Student: The target is the chemotaxis protein CheW from a Rhodospirillales bacterium: MTERNALVATDAARPPAHGLEQEYVTMTVGGHWFGVPVLKVQDVLGHQRVAQVPLASPIISGSINLRGRIVTVIDLHRRLRLPPSDKPGMNVVVECKGELYSLMIDSVGEVTSLLMERFEPLPTTMDALWRSVADGVFRLDGSLLIILDIEKLLDGDAFASVHVT

The starting binder is: PSPEELRALLEELQRLLRRLVRVRVRALQGGSSDEEEEEVEKELGRVAERIIRINGPEGRIIVYRFFKNSPLLYDVLARFFRFFER

The two are predicted to dock like this:
């Protein structure tokens, strides 16, 4: 009955014998499903108190003190030009070029293993901004799982070009 | 101590890290217990200790380099190694 697990691989728990698998942490942002390779994830946190950073880019929500390290919080609703969230976000901490960032998202899904044979190029009809920060997609049970490229997502030049609409 | 054994132990550390990510994701969804997380953390400490014993003075450096930017493991490693330090 429940659709909370709707983003589940359509194949059984075991992949075909000839396929390579990758593991992803899945998450929702603005009703859309995104994935990040599990090996890029450094921590997963519930809601965090975010310290404000004056004059930061609009996509930066602030910072978190994580065990003595300052971690920049990226508002993925703003980064992906989605409407603002109406609830407190959860946090997926990733590493990029030696720095820690927290991706603030709506909810964390499951860690799932997917066959790389099923990995597809980005649809040409996908939003251009999303195509600029994603690697490709998986089609799962009537939903699209969009795999983010962390380096493109957090590229400083891309931050500078974010426009308020 | 053989290069093959070190490689296998480093692969085990990486496997345990992936397992810890899964446990923490499940915990946020109400599915995992503190016992499961503690079990993984103890195994991480045990594997790290073995790497240190096998590799002599360089063992601590090897473990630190492998996990230096992992907040998931920072408290585990700091607590574990402070316990064994003089």
């Amino acid at each position: 009955m429940t659709e909370r697990n709707a983003l589940v691989a359509t194949d059984a728990a075991r992949p075909p014998a000839h396929g390579l698998e990758q593991e992803y942490v899945t998450m929702t942002v603005g009703g859309h499903w995104f994935g990040v390779p599990v090996l890029k994830v450094q921590d997963v946190l519930g809601h965090q108190r975010v310290a404000q950073v004056p004059l930061a880019s609009p996509i930066i929500s602030g910072s978190i003190n994580l065990r003595g390290r300052i971690v920049t919080v990226i508002d993925l609703h703003r980064r992906l030009r989605l409407p603002p969230s109406d609830k407190p976000g959860m946090n997926v901490v990733v590493e990029c070029k030696g720095e820690l960032y927290s991706l603030m998202i709506d909810s964390v899904g499951e860690v799932t293993s997917l066959l790389m044979e099923r990995f597809e190029p980005l649809p040409t009809t996908m939003d251009a901004l999303w195509r600029s920060v994603a690697d490709g997609v998986f089609r799962l049970d009537g939903s699209l799982l969009i795999i983010l490229d962390i380096e493109k997502l957090l590229d400083g030049d891309a931050f500078a070009s974010v426009h308020v609409t | 101590p053989s290069p093959e054994e070190l490689r296998a132990l480093l692969e085990e550390l990486q496997r345990l890290l992936r397992r810890l990510v899964r446990v923490r994701v499940r915990a946020l969804q109400g599915g995992s217990s503190d016992e499961e997380e503690e079990e993984v953390e103890k195994e991480l400490g045990r594997v790290a200790e073995r790497i240190i014993r096998i590799n002599g003075p360089e063992g601590r450096i090897i473990v630190y380099r492998f996990f230096k930017n992992s907040p998931l493991l920072y408290d585990v490693l700091a607590r574990f190694f402070r316990f064994f330090e003089r």

Tutor: Every structure and binding effect we discuss comes from computation rather than measurement.

Student: What does Leu44Ile do, in the binder's second helix?

Tutor: It leaves predicted binding about the same. Neither leucine nor its isomer makes steady contact with the target from here, so the starting design remains the current lead.

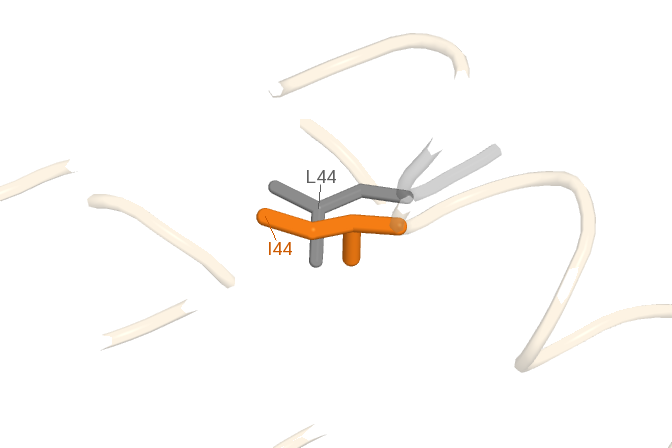
Leu44Ile, with no target residue near enough to draw; close-ups show old side chains in gray, new ones in orange and target residues in blue. Here and below, any dashes link polar atoms that lie close in one sampled model; the description keeps to bonds found in a majority of the models.

Student: And Ile54Val, in the same helix?

Tutor: That mutant scores level with the current lead and is not kept. This position also has no lasting target contact, before or after losing a carbon.

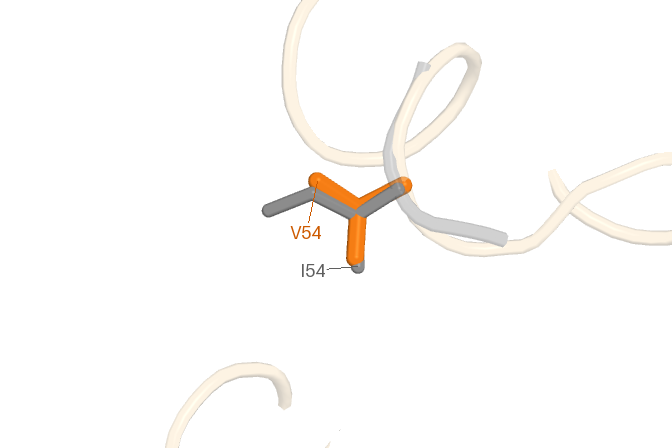
Ile54Val, with the old binder laid onto the new pose and no target residue close enough to show.

Student: What about reversing a charge in the first helix with Arg24Asp?

Tutor: Predicted binding hardly changes, so the arginine stays. It forms a salt bridge with target Asp43 but also lies near the positive target Arg67. Aspartate loses the bridge and faces Asp43 with a like charge. Each has an unfavorable neighbor, which may be why the swap matters so little.

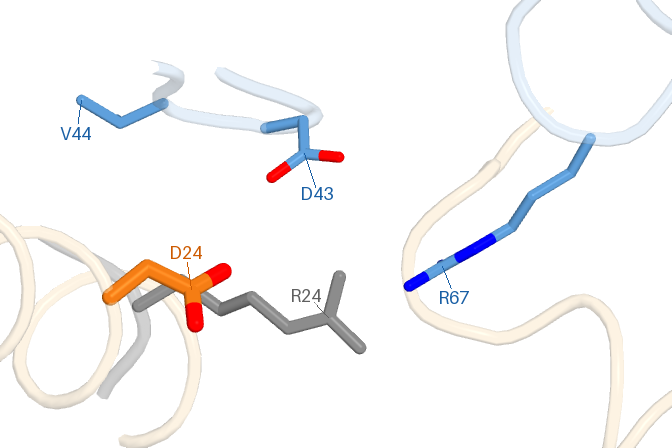
Arg24Asp beside target Asp43, Val44 and Arg67.

Student: How does Val25Trp fare, one residue along?

Tutor: It is predicted to weaken binding and is dropped. The binder's valine sits against target Val44, Val108 and Val111, whereas the tryptophan mutant has no reliable pose. Its large ring system probably cannot fit that hydrophobic patch.

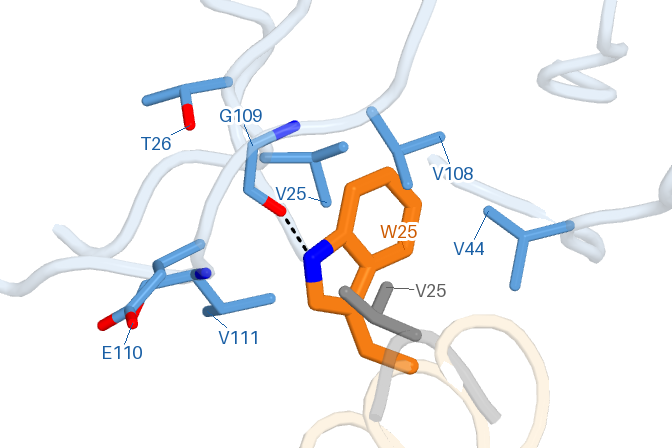
Val25Trp with target Val44, Val108, Val111 and their neighbors.

Student: What happens with Gln29Asn, further along that helix?

Tutor: This mutant scores above the starting design and becomes the current lead. Both amides hydrogen-bond to the backbone of target Val108 and Gly109. The shorter asparagine may let the helix settle differently: binder Val25 gains contact with target Glu110, while binder Leu28 leaves target Met90. The contacts give no clear reason for the gain.

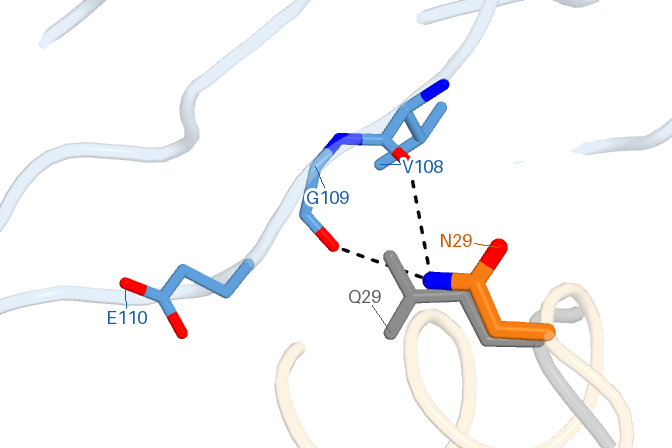
Gln29Asn next to target Val108, Gly109 and Glu110.

Student: What does Val25Lys do on that background?

Tutor: It is predicted to weaken binding sharply, and no trustworthy pose emerges. Lysine would put a charge among the target's valines, and nearby target Glu110 apparently cannot compensate. Together with the tryptophan result, this suggests a need for a compact, nonpolar side chain. Valine stays.

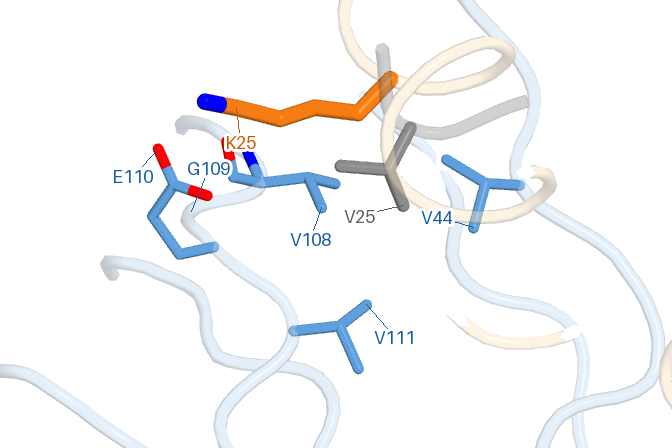
Val25Lys with target Val44 and the stretch from Val108 to Val111.

Student: And Arg24Thr?

Tutor: It scores about even with the current lead and is not adopted. Threonine gives up the salt bridge to target Asp43 and rests against target Val44 instead. Neither replacement here has a clear cost, so that bridge looks dispensable.

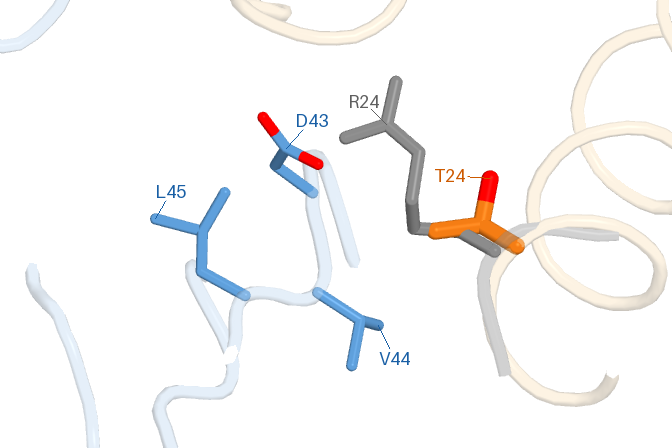
Arg24Thr near target Asp43, Val44 and Leu45.

Student: What about combining Val21Phe in the first helix with Ser70Leu in a loop?

Tutor: The pair scores below the current lead and is discarded. Binder Val21 nestles against target Val38 and Val41, and binder Ser70 hydrogen-bonds to target Gln42; the mutant's placement is uncertain. Phenylalanine may crowd the valines, and leucine has no hydroxyl to offer, but we cannot tell which edit is responsible.

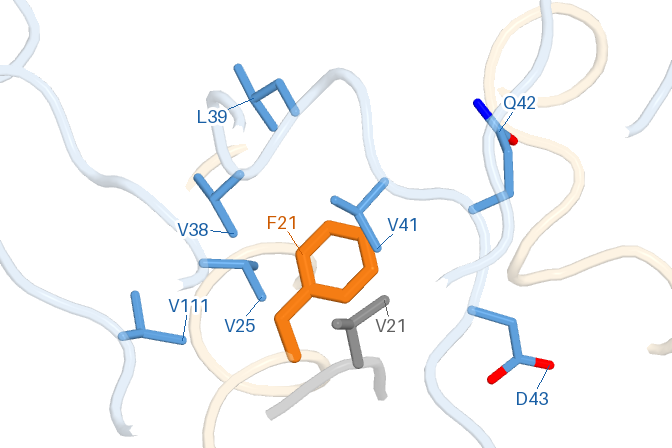
Val21Phe with target Val38, Val41 and surrounding residues.

Student: How does Leu72Asn do, in that same loop?

Tutor: Predicted binding is essentially unchanged, and leucine stays. It lies against target Asp43, while asparagine hydrogen-bonds to target Arg67 instead. These charged surroundings seem to accept either kind of contact.

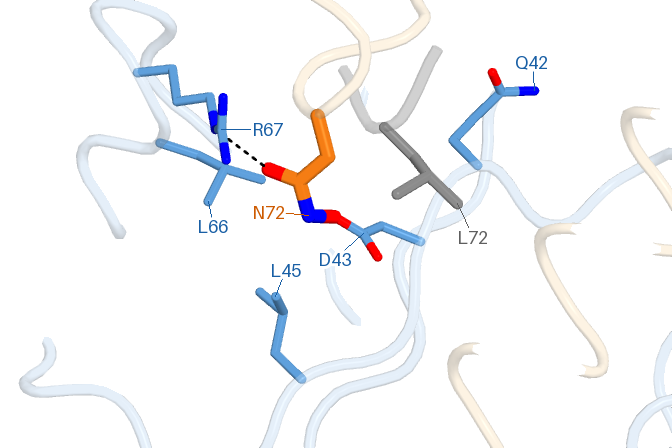
Leu72Asn among target Gln42, Asp43, Leu45, Leu66 and Arg67.

Student: And Asp75Pro, in the fourth helix?

Tutor: It is predicted to strengthen binding, and this mutant is now the current lead. Aspartate both touches target Arg67 and forms a salt bridge with it; proline keeps only the packing. Elsewhere, binder Leu28 regains target Met90, and binder Ser70 hydrogen-bonds to the backbone of target Gln42. Proline often suits the beginning of a helix, so it may steady the adjoining loop enough to outweigh the lost bridge.

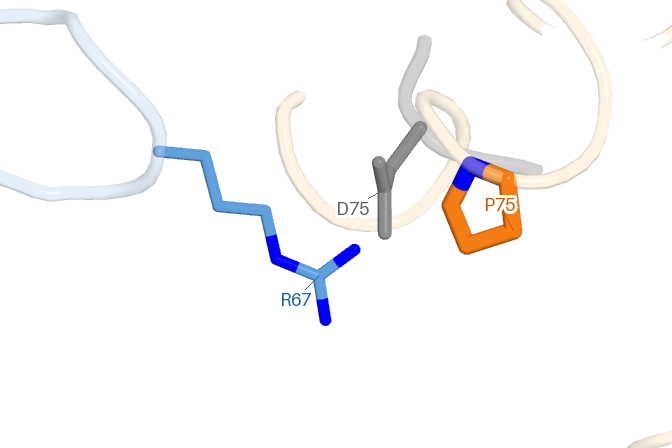
Asp75Pro beside target Arg67.

Student: Back in the first helix, what does Arg18Leu do?

Tutor: That mutant scores below the current lead and is set aside. Arginine pairs its charged tip with target Glu23 while lying against target Val38 and Leu39. Leucine retains only Val38, so it probably suffers from losing both charge and reach.

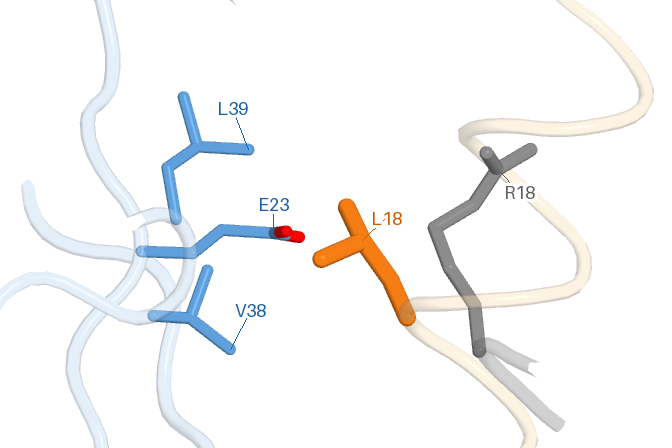
Arg18Leu with target Glu23, Val38 and Leu39.

Student: What about Arg18Tyr?

Tutor: Tyrosine is predicted to weaken binding greatly, so arginine stays. The ring still meets target Val38 and Leu39, but the bridge to Glu23 is gone. Both replacements lose that bridge, suggesting it matters, though the contacts don't explain why tyrosine does worse than leucine.

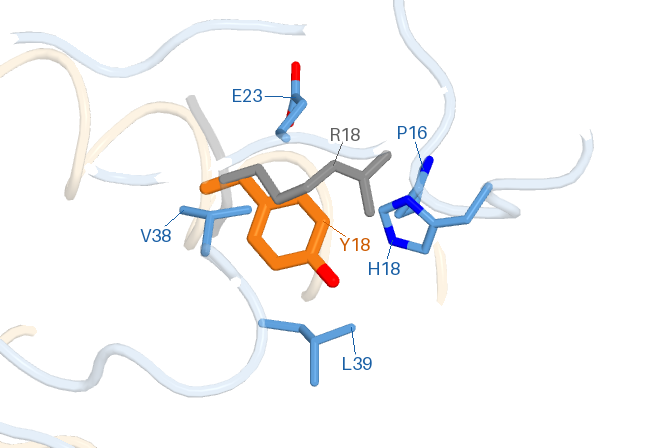
Arg18Tyr with target Glu23, Val38, Leu39 and nearby Pro16 and His18.

Student: How does the loop edit Asn69Ser turn out?

Tutor: It scores below the current lead and is not carried forward. The binder's asparagine hydrogen-bonds to target Arg69 and Glu95, while serine only grazes target Gln42. An amide can both accept and donate hydrogen bonds, which suits those oppositely charged partners; serine is probably too short to link them.

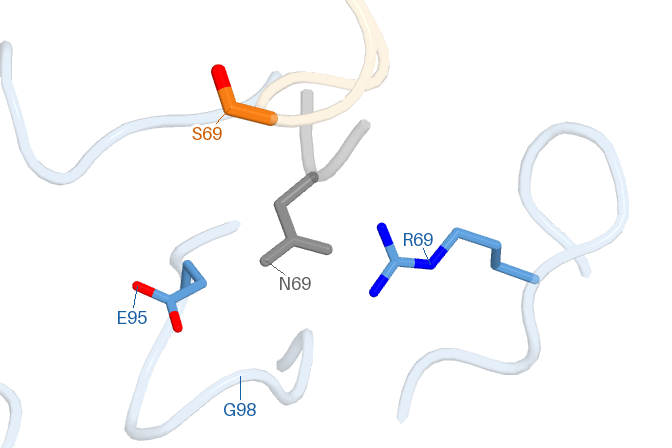
Asn69Ser near target Arg69, Glu95 and Gly98.

Student: And Tyr74Ala, in the fourth helix?

Tutor: The edit is predicted to weaken binding, so tyrosine remains. It lies against target Arg67 and Arg69 and hydrogen-bonds to the latter, whereas alanine just brushes Arg67. Aromatic rings pair well with arginine, and losing that surface along with the hydrogen bond is the likely cost.

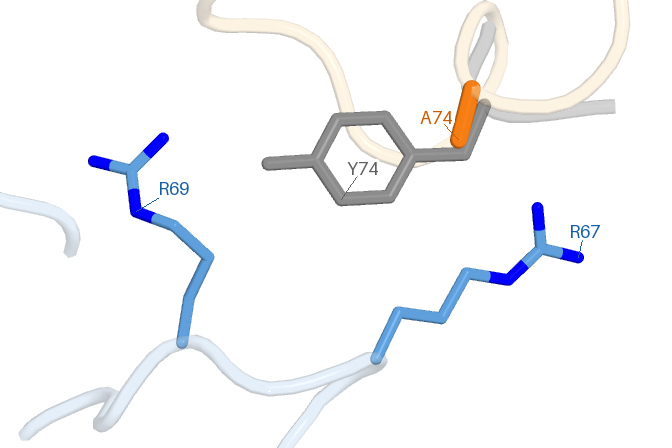
Tyr74Ala with target Arg67 and Arg69.

Student: What happens with Val21Pro?

Tutor: It scores below the current lead and is dropped. Valine touches target Val38 in this design, and proline reaches both Val38 and Val41. However, binder Asn69 and Ser70 lose their hydrogen bonds to target Arg69 and Gln42, respectively, while other contacts form. Proline within a helix interrupts backbone hydrogen bonding, so it may distort the binder's fit.

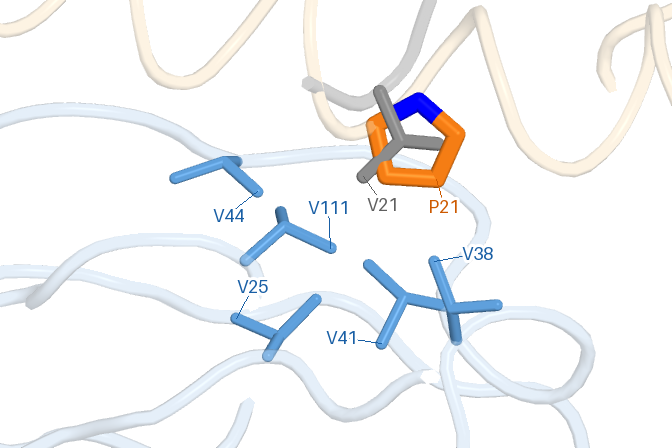
Val21Pro among target Val25, Val38, Val41, Val44 and Val111.

Student: What about Leu28Val together with Asn29Tyr?

Tutor: This mutant scores far above the current lead and replaces it. Binder Val28 keeps leucine's contacts with target Val44 and Leu45 but lets go of Met90. Binder Tyr29 now covers target Met90 and Val108, keeping the hydrogen bond to the Val108 backbone and losing the one to Gly109. The smaller valine may make room for the ring to bury more hydrophobic surface, but the edits come together, so neither can take the credit alone.

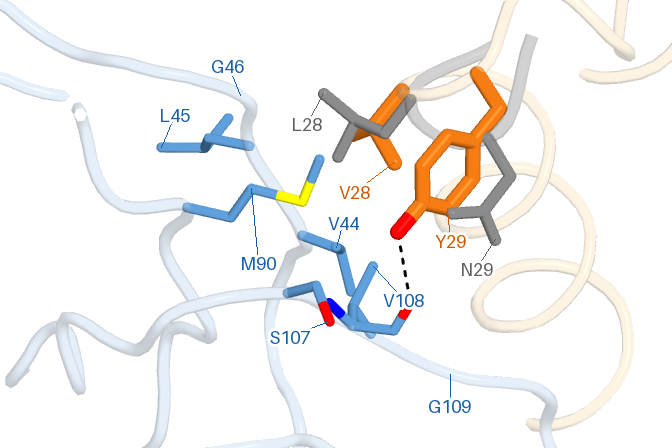
Leu28Val and Asn29Tyr with target Val44, Leu45, Met90, Val108 and their neighbors.

Student: Which design is best overall?

Tutor: That double mutant, which scores far above the start and has a confidently predicted interface. It carries Leu28Val, Asp75Pro and Gln29Tyr, reached by way of asparagine. Its sequence is: PSPEELRALLEELQRLLRRLVRVRVRAVYGGSSDEEEEEVEKELGRVAERIIRINGPEGRIIVYRFFKNSPLLYPVLARFFRFFER

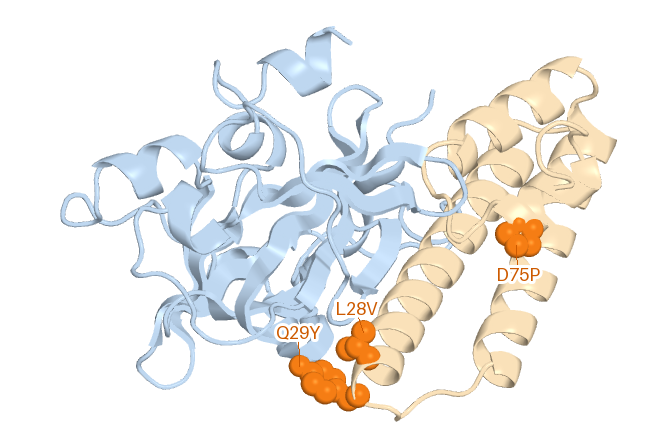
The final complex, with the target in pale blue, the binder in pale orange and side chains that differ from the start as orange spheres.

Student: So what does this target want from a binder?

Tutor: The predictions favor a first helix that fits closely along the target's hydrophobic surface. Binder positions 21 and 25 do best with compact valines, facing target Val38 and Val41, and Val44 and Val108, respectively. Valine at 28 paired with tyrosine at 29 extends that packing over target Leu45 and Met90. Position 18 favors arginine, which combines packing with a salt bridge to target Glu23. Binder Arg22 shares that partner, though no edit tests it.

The loop and fourth helix engage the target's arginines. Here the predictions favor an amide at binder position 69, tyrosine at 74 and proline at 75. Binder Pro71, also untested, lies against target Leu66 and Leu100. Positions 24 and 72 tolerate the replacements tried, as do 44 and 54, which make no steady target contact.

The predictions argue against bulk or positive charge at 25, proline at 21, Phe21 combined with Leu70, and shrinking 69 or 74. Salt bridges need judging individually: giving up those at 24 and 75 carries no predicted penalty, while both edits that remove the one at 18 are predicted to weaken binding.